# Shaping a minibinder against a nucleotidyltransferase

The target, a nucleotidyltransferase from Candidatus Gottesmanbacteria (possibly one domain of it): MENPLKEKTTKQYQDLQKAIARLKETLALPPTRVHKDATIKRFELCFELAWKLLQSVCRLEGSESVGIRTIIRSAAQLEVIDDPSAWMSLLDARNETVHMYNESVADKVYEQTKNLVPLVEALLRKTEEILTNESIDQTR

The starting 77-residue minibinder: SRQETHFKIRRLYRKMLRYYREALRTGNEAYRRAARAIAYELQRLLREYDAADDGEVSPAAQEALARVRSAVRKVLA

In silico complex, binder last:
């Protein structure tokens, strides 16, 4: 049986896979000003895609939380993520990107973007496990 | 609360399915016994969930718990 929420979650999973690969590409470059700016822009996209995936995974788990901080807390309680504090810190970093014109702020945010990578990779693994479990129930 | 019970049910459900798949992959009876032990605990928690009077159950929660009930029946069959 097709599940529209499962289909949406699968597409979000695939989009996040692509986005994190692009973030990792710029993180591997020499940290010139131009490369840091590109990395921060890719971080913003990855973070947006990641919290929307978190929302969809929580919905698959039966939780309809609203608001990104509530979604992070619910995801931690469901053990979809292990470290809600790290996710909250990255939310703060994302919000600081409006001040990127300040090079000191931009440099601080750039260093924090590195912390998103392991968090997204863990989320992708958990999402794959959850999507696989739902498939097993349907295929018997 | 009903939400706390719901989240515990979902965490145990995913653990049960991991053991169930390991039992199928390896043929190791210990994994099958672990999955069945969790399935019995899930039956108890589902009864606790159904007895709670915390208001209406959302469609998302209903569907998620329906899949737990289905998987428990499969594991215990």
């Amino acid at each position: 049986m097709e599940n529209p929420l499962k289909e949406k979650t699968t597409k979000q999973y695939q989009d996040l896979q692509k986005a994190i690969a692009r973030l990792k590409e710029t993180l591997a470059l020499p940290p010139t000003r131009v490369h840091k700016d590109a990395t921060i822009k890719r971080f913003e996209l990855c973070f947006e895609l990641a919290w929307k995936l978190l929302q969809s995974v929580c919905r698959l788990e039966g939780s309809e939380s609203v608001g990104i901080r509530t979604i992070i807390r619910s995801a931690a309680q469901l053990e979809v993520i292990d470290d809600p504090s790290a996710w909250m810190s990255l939310l703060d970093a994302r919000n600081e990107t409006v001040h990127m014109y300040n090079e000191s702020v931009a440099d601080k945010v750039y260093e924090q973007t590195k912390n998103l990578v392991p968090l997204v990779e863990a989320l992708l693994r958990k999402t794959e496990e959850i999507l696989t479990n739902e498939s097993i129930d349907q295929t018997r | 609360s009903r939400q706390e019970t719901h989240f515990k049910i979902r965490r145990l459900y995913r653990k049960m399915l991991r053991y169930y798949r390991e039992a199928l992959r390896t043929g190791n009876e210990a994994y099958r016994r672990a999955a069945r032990a969790i399935a019995y605990e899930l039956q108890r928690l589902l009864r606790e969930y159904d007895a709670a009077d915390d208001g209406e159950v959302s469609p998302a929660a209903q569907e998620a718990l329906a899949r737990v009930r289905s998987a428990v029946r499969k594991v215990l069959a």

The site is a largely helical surface where the target's Leu78 and Ile130 lie among acidic residues, including Glu61, Glu79, Glu129, Glu134 and Asp137. The binder meets it with its arginine-rich first helix and its third helix. All structures here are predicted, and every verdict on binding is computed from them, not measured.

Each candidate changes the binder and is compared with the incumbent, the best design so far.

## Candidate 1

Q: What does p.Arg10Asp/p.Arg18Ile/p.Ala64Gly do?

A: Computed binding drops sharply, and no reliable complex emerges. In the incumbent, Arg10 forms salt bridges with the target's Glu61 and Glu134, and Arg18 with its Glu129. Aspartate probably turns the first attraction into repulsion, while isoleucine cannot supply the second.

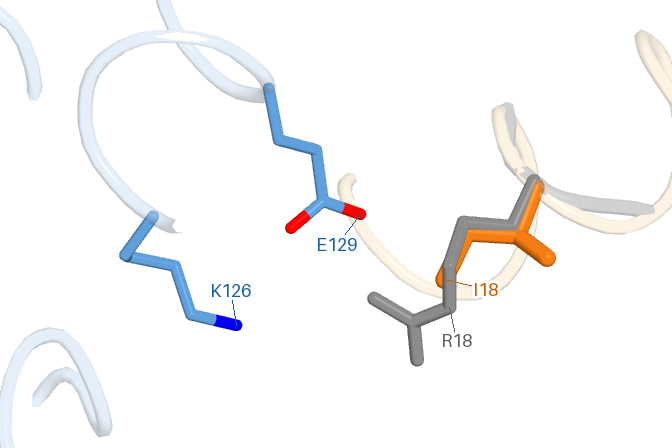
The change p.Arg18Ile, laid onto the incumbent's pose near Lys126 and Glu129, with the old side chain gray, the new one orange and target residues blue. Only one of the repeated predictions is pictured each time, with dashes for its possible hydrogen bonds; only those that persist from model to model count as bonds in the text.

## Candidate 2

Q: How does p.Leu17Phe/p.Glu63Lys/p.Lys74Val fare?

A: It is predicted to destabilize the complex. Phe17 extends leucine's contact with the target's Asn133 to Thr132 and Ile136, but the binder's Arg21 loses its hydrogen bond to Asn133. Val74 also gives up lysine's packing against the target's Arg140. These losses may outweigh the ring's wider reach.

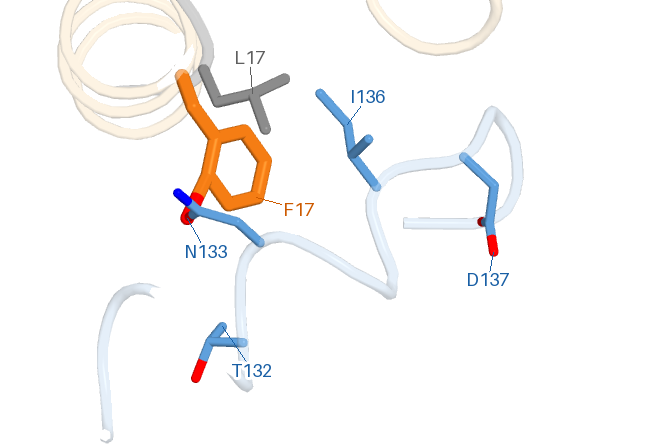
The change p.Leu17Phe beside the target's Thr132, Asn133 and Ile136.

## Candidate 3

Q: What follows from p.Phe7Leu/p.Arg11Ser/p.Lys74Gln?

A: Computed binding falls steeply, and the binder's placement becomes uncertain. The incumbent's Phe7 rests against the target's Ser63, Ser74, Gln77 and Leu78. Next to it, Arg11 hydrogen-bonds to the target's Gln77 backbone and pairs with Glu79. Shortening both side chains plausibly loosens this whole patch.

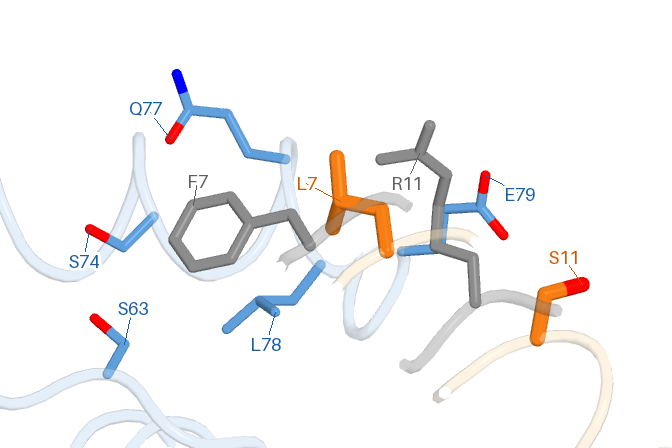
The changes p.Phe7Leu/p.Arg11Ser with the target's Ser63, Ser74, Gln77, Leu78 and Glu79.

## Candidate 4

Q: Where does p.Phe7Leu/p.Gln43Leu/p.Ala60Phe lead?

A: Computed binding goes down. Phe60, in the third helix, adds the target's Leu5 and Arg59 to alanine's contacts with Gly62 and Glu64. However, Leu7 no longer reaches the target's Ser63 or Ser74, and the binder's Arg11 and Arg14 lose packing. Position 43 makes no lasting contact, so the cost may lie along the first helix.

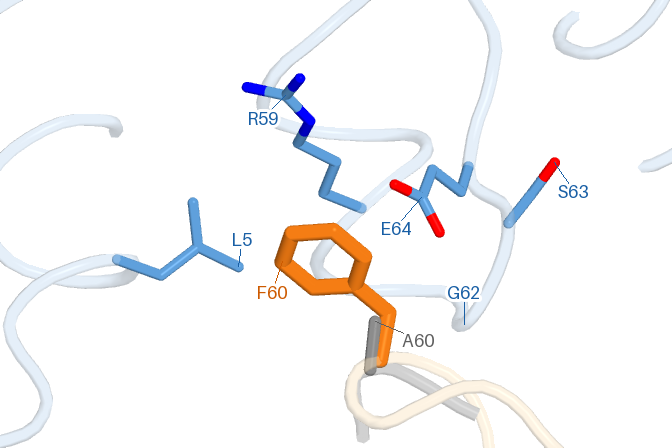
The change p.Ala60Phe near the target's Leu5, Arg59, Gly62 and Glu64.

## Candidate 5

Q: What is the effect of p.Phe7Glu/p.Arg14Ile/p.Arg18Asn?

A: Strong destabilization is predicted, with no dependable binding position. The incumbent's Arg14 pairs with the target's Glu61, lies against Ile130 and hydrogen-bonds to the Leu78 backbone. Removing its charge and that of Arg18, while replacing a packed ring with an acid, probably suits this acidic surface poorly.

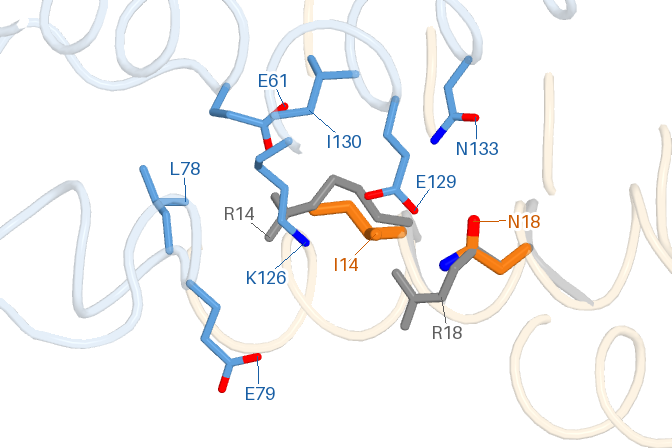
The changes p.Arg14Ile/p.Arg18Asn, laid onto the incumbent's pose near the target's Glu61, Leu78, Glu129 and Ile130.

## Candidate 6

Q: How does p.Arg10Met/p.Tyr20Arg/p.Ser70Arg compare?

A: Computed binding goes up, and this becomes the incumbent. Met10 gives up arginine's salt bridges but still packs against the target's Glu61 and Leu78, suggesting that a flexible nonpolar chain suffices here. The binder's Arg21 gains a salt bridge to the target's Glu129. Neither new arginine makes steady contact, though their charge may help at a distance.

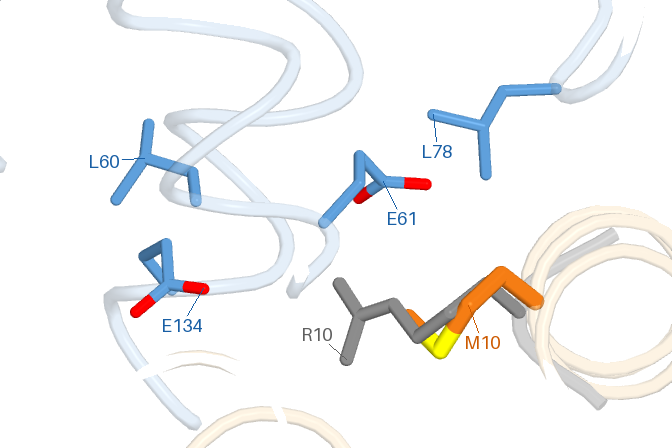
The change p.Arg10Met among the target's Glu61, Leu78 and Glu134.

## Candidate 7

Q: What happens with p.Met10Tyr/p.Leu17Trp/p.Arg70Leu?

A: The complex is predicted to be much less stable. Tyr10 keeps the contact with the target's Glu61 but loses Leu78, and the binder's Phe7 slips off the target's Ser63. Although Trp17 adds the target's Ile136, the two bulky rings may seat the first helix less well.

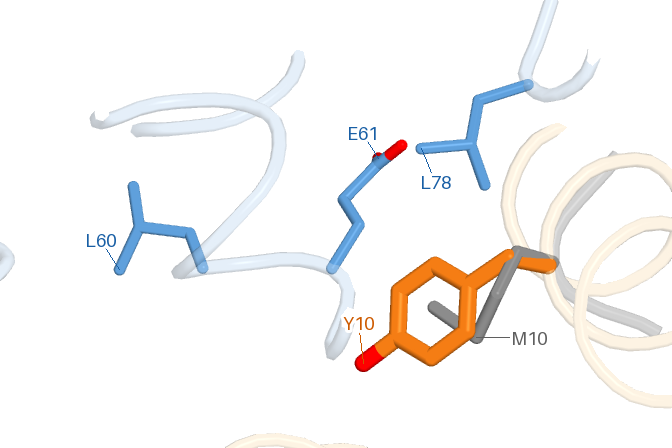
The change p.Met10Tyr beside the target's Glu61 and Leu78.

## Candidate 8

Q: What does p.Arg11Tyr/p.Arg20Pro/p.Leu24Asn bring?

A: Computed binding plunges, and the partners find no convincing arrangement. Tyrosine cannot reproduce Arg11's salt bridge with the target's Glu79. Positions 20 and 24 have no steady target contact in the incumbent, but proline may disrupt the first helix itself.

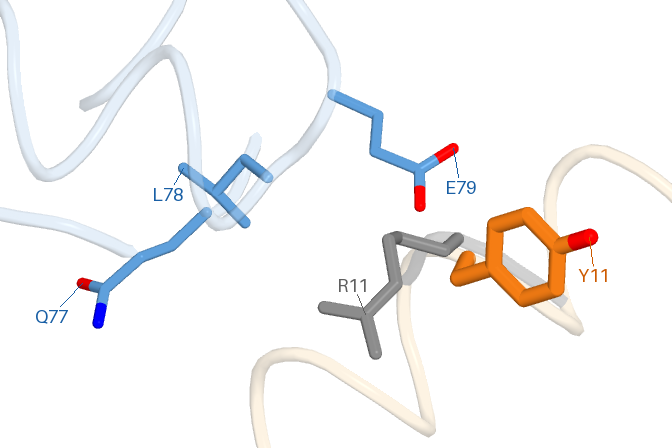
The change p.Arg11Tyr with the target's Gln77, Leu78 and Glu79.

## Candidate 9

Q: How does the complex respond to p.Arg11Met/p.Ala60Gln/p.Lys74His?

A: It is predicted to be greatly destabilized. Met11 still lies against the target's Leu78 and Glu79, but the salt bridge and the hydrogen bond to the Gln77 backbone disappear. Gln60 hydrogen-bonds to the target's Glu64, and position 74 remains marginal. Packing alone seems insufficient at position 11.

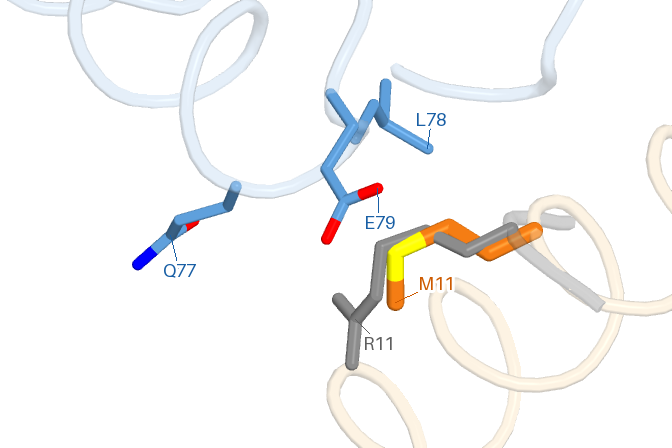
The change p.Arg11Met against the target's Gln77, Leu78 and Glu79.

## Candidate 10

Q: What comes of p.Phe7Val/p.Ala64Gly/p.Arg67Ala?

A: Computed binding is far lower, and the docking is unresolved. The incumbent's Arg67 links the target's Leu60 backbone and Glu134, while its Ala64 rests on the target's Glu61. Trimming both, along with the Phe7 ring, probably removes support from both contacting helices.

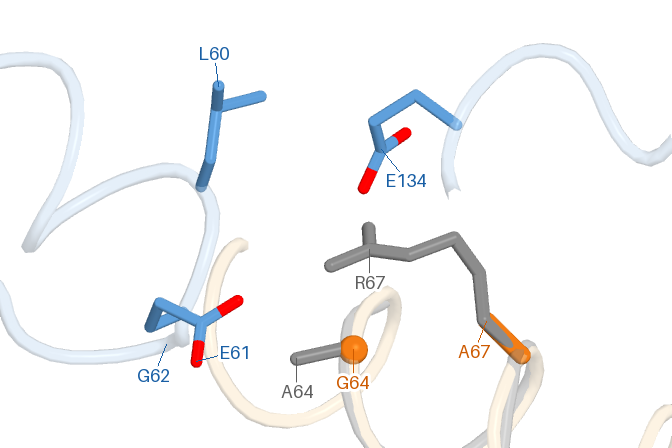
The changes p.Ala64Gly/p.Arg67Ala, laid onto the incumbent's pose near the target's Leu60, Glu61 and Glu134.

## Candidate 11

Q: What does p.Arg11His/p.Ala60Met/p.Ala64Arg do?

A: Severe destabilization is predicted, without a trustworthy pose. Histidine is shorter than Arg11 and mostly neutral, making it a poor partner for the target's Glu79. The binder's Ala64 already touches the target's Glu61, so arginine may lack room there despite its complementary charge.

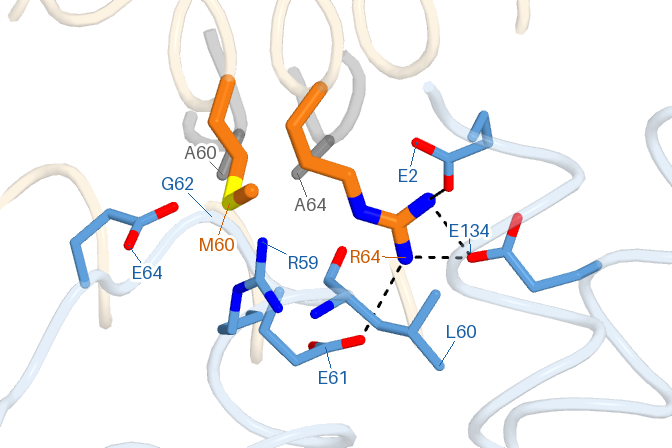
The changes p.Ala60Met/p.Ala64Arg near the target's Arg59, Glu61, Gly62 and Glu64.

## Candidate 12

Q: How does p.Phe7Tyr/p.Arg11His/p.Arg14Asn fare?

A: Computed binding goes down by a wide margin. Tyr7 gains a hydrogen bond to the target's Ser63, and Asn14 forms others with its Glu61 and Lys126. Yet the salt bridges from positions 11 and 14 vanish, as does packing on the target's Ile130. Neutral hydrogen bonds apparently do not make up for them.

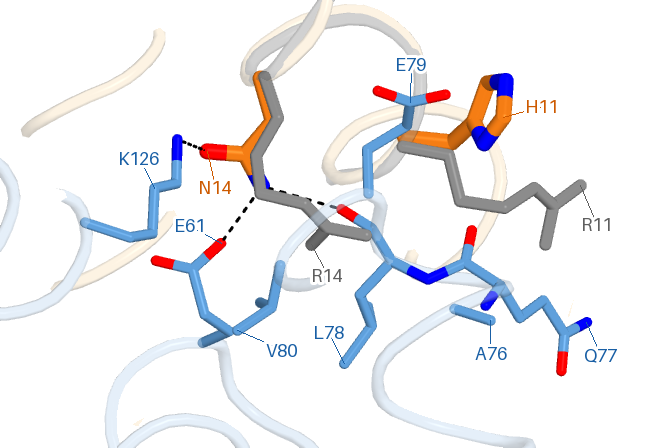
The changes p.Arg11His/p.Arg14Asn, with the old binder laid onto the new pose, near the target's Glu61, Gln77, Glu79 and Lys126.

## Candidate 13

Q: What follows from p.Ala30Arg/p.Ser58Gly/p.Ala60Phe?

A: The changes are predicted to stabilize the complex and are carried forward. Phe60 again reaches the target's Leu5 and Arg59, this time with Phe7 intact and touching the target's Ser74. The binder's Ala61 gains a backbone hydrogen bond with the target's Gly62. Arg30 and Gly58 make no steady contact, so the ring is a likely, though unisolated, contributor.

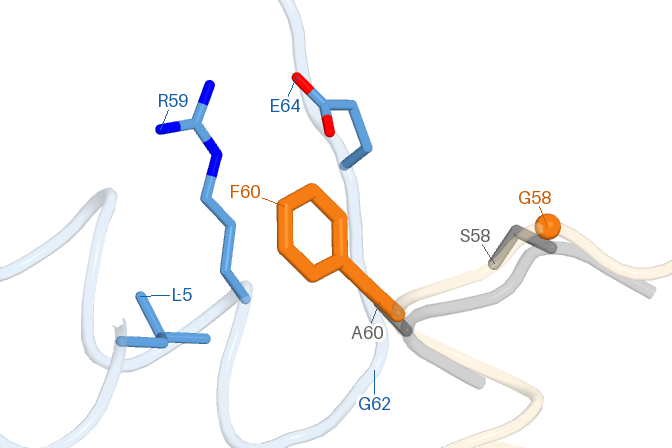
The changes p.Ser58Gly/p.Ala60Phe beside the target's Leu5, Arg59, Gly62 and Glu64.

## Candidate 14

Q: Where does p.Leu17Met/p.Glu63Leu/p.Ala77Gln lead?

A: Computed binding rises, making this the incumbent. Met17 reaches the target's Ile136 as well as Asn133. Nearby, the binder's Tyr13 settles against Asn133, and its Arg20 pairs with the target's Asp137. The rings tried at position 17 also reach Ile136, so methionine's flexibility may matter more than reach. The other two changes make no lasting contact.

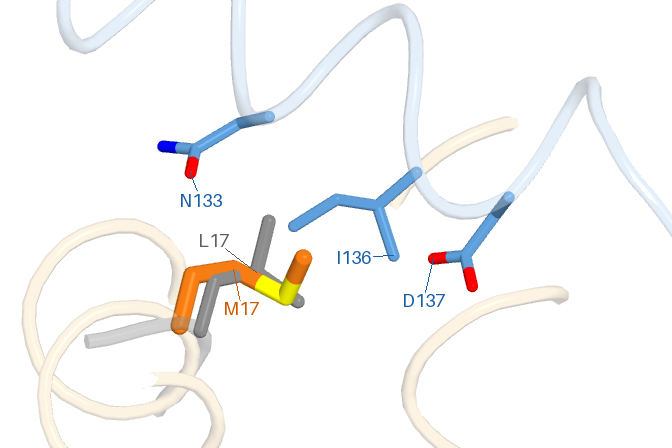
The change p.Leu17Met with the target's Asn133, Ile136 and Asp137.

## Candidate 15

Q: What is the effect of p.Arg14Tyr/p.Pro59Ala/p.Ala71Val?

A: A large loss of stability is predicted. Tyr14 preserves packing on the target's Glu61 and Ile130, but neither the salt bridge nor the hydrogen bond to the Leu78 backbone. Ala59 and Val71 gain contacts with the target's Glu64 and Asp137, respectively, which seem too little to compensate.

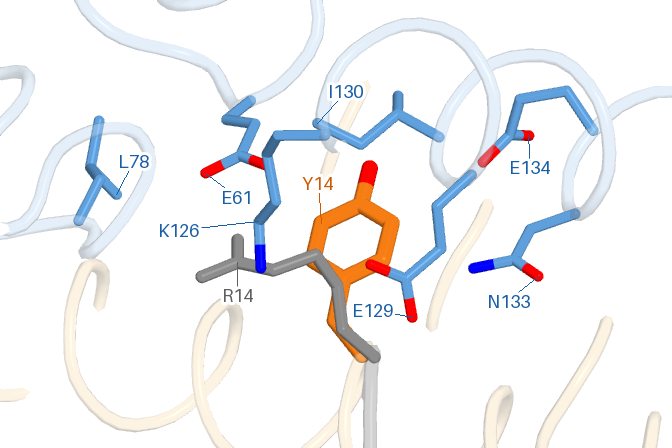
The change p.Arg14Tyr among the target's Glu61, Leu78 and Ile130.

## Candidate 16

Q: How does p.Arg11Asn/p.Gly58Arg/p.Ala71Ser compare?

A: Computed binding declines. Asn11 retains the hydrogen bond to the target's Gln77 backbone but loses Leu78 packing and the Glu79 salt bridge. Arg58 now touches the target's Glu64, and Ser71 hydrogen-bonds to its Asp137. The result again suggests that position 11 needs length and charge.

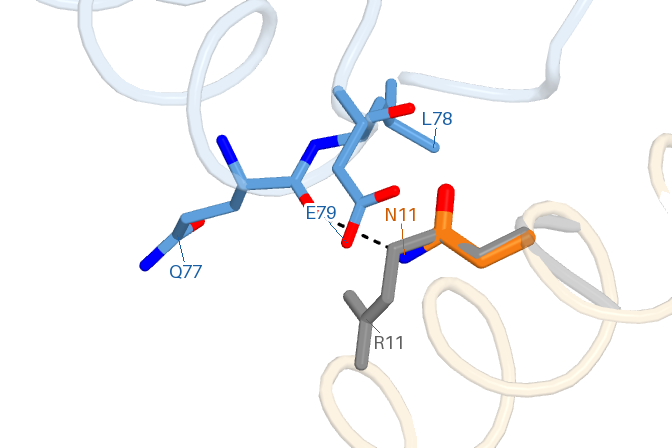
The change p.Arg11Asn beside the target's Gln77, Leu78 and Glu79.

## Candidate 17

Q: What happens with p.Tyr13Arg/p.Arg20Trp/p.Phe60Ala?

A: The complex is predicted to be strongly destabilized. Arg13 trades packing on the target's Asn133 for salt bridges with Glu134 and Asp137, while Trp20 forfeits arginine's pairing with Asp137. Ala60 falls short of the target's Leu5 and Arg59. The new charge pairs apparently cannot offset these losses.

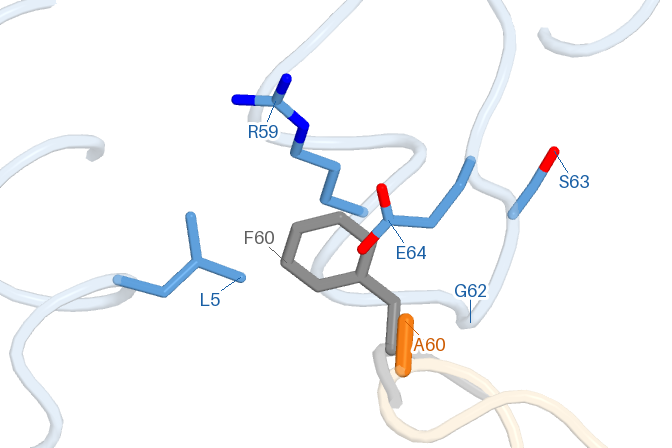
The change p.Phe60Ala near the target's Leu5, Arg59, Gly62 and Glu64.

## Candidate 18

Q: What comes of p.Met17Leu/p.Phe60Leu/p.Ala71Glu?

A: Computed binding goes down. Leu17 loses the target's Ile136, and Leu60 keeps its Arg59 but misses Leu5. Glu71 also brings negative charge close to the target's Asp137. Reduced packing and repulsion may both contribute.

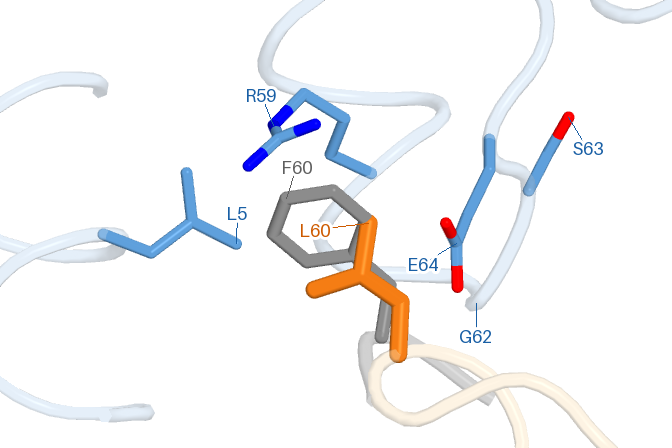
The change p.Phe60Leu with the target's Leu5, Arg59, Gly62 and Glu64.

## Candidate 19

Q: What does p.Ala61Met/p.Arg67Thr/p.Ala71Gly do?

A: Computed binding drops heavily, and no credible pose remains. Threonine lacks the reach and charge with which Arg67 holds the target's Leu60 backbone and Glu134. Met61 may also crowd a spot where the binder's backbone bonds to the target's Gly62 and Glu64, and glycine may weaken the third helix.

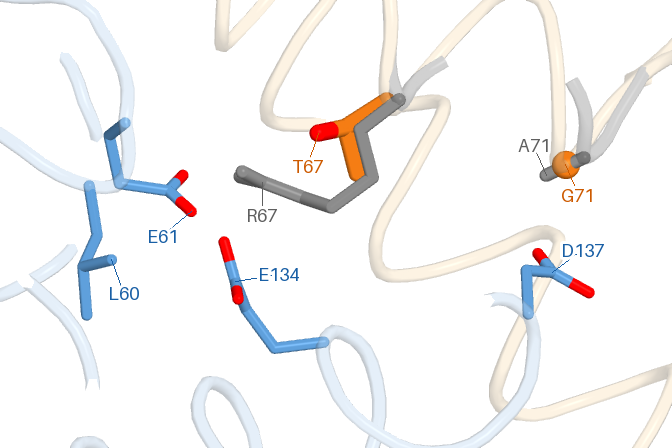
The changes p.Arg67Thr/p.Ala71Gly, laid onto the incumbent's pose near the target's Leu60, Glu134 and Asp137.

## The resulting design

The best design is candidate 14, which also carries the changes of candidates 6 and 13. Its interface is confidently modelled, and its computed binding is far above that of the start.

Its sequence: SRQETHFKIMRLYRKMMRYRREALRTGNERYRRAARAIAYELQRLLREYDAADDGEVGPFAQLALARVRRAVRKVLQ

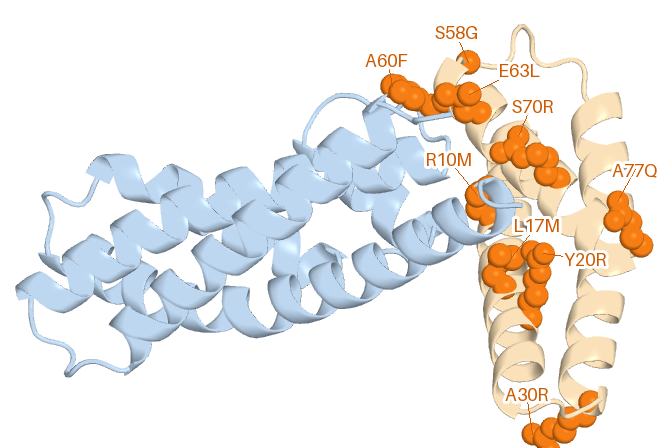
The whole final complex, with the target pale blue, the binder pale orange and the side chains that differ from the start as orange spheres.

## What the target wants

Because the changes come in groups, each preference is an inference. The predictions favor arginine at binder positions 11, 14 and 67, where it pairs with the target's Glu79, Glu61 and Glu134, respectively, while also hydrogen-bonding to the backbone. They support keeping the binder's Arg18 and Arg21 toward the target's Glu129, and Arg20 toward Asp137.

For packing, they favor phenylalanine at position 7, against the target's Gln77 and Leu78, and at 60, reaching Leu5 and Arg59. Flexible methionine suits position 10, beside the target's Leu78, and 17, beside Asn133 and Ile136. Alanine is retained where the third helix comes close, at 61, 64 and 71.

The predictions argue against neutral replacements for the anchoring arginines, bulky rings at 10 or 17, acids facing the target's acids, and proline or glycine within the contacting helices.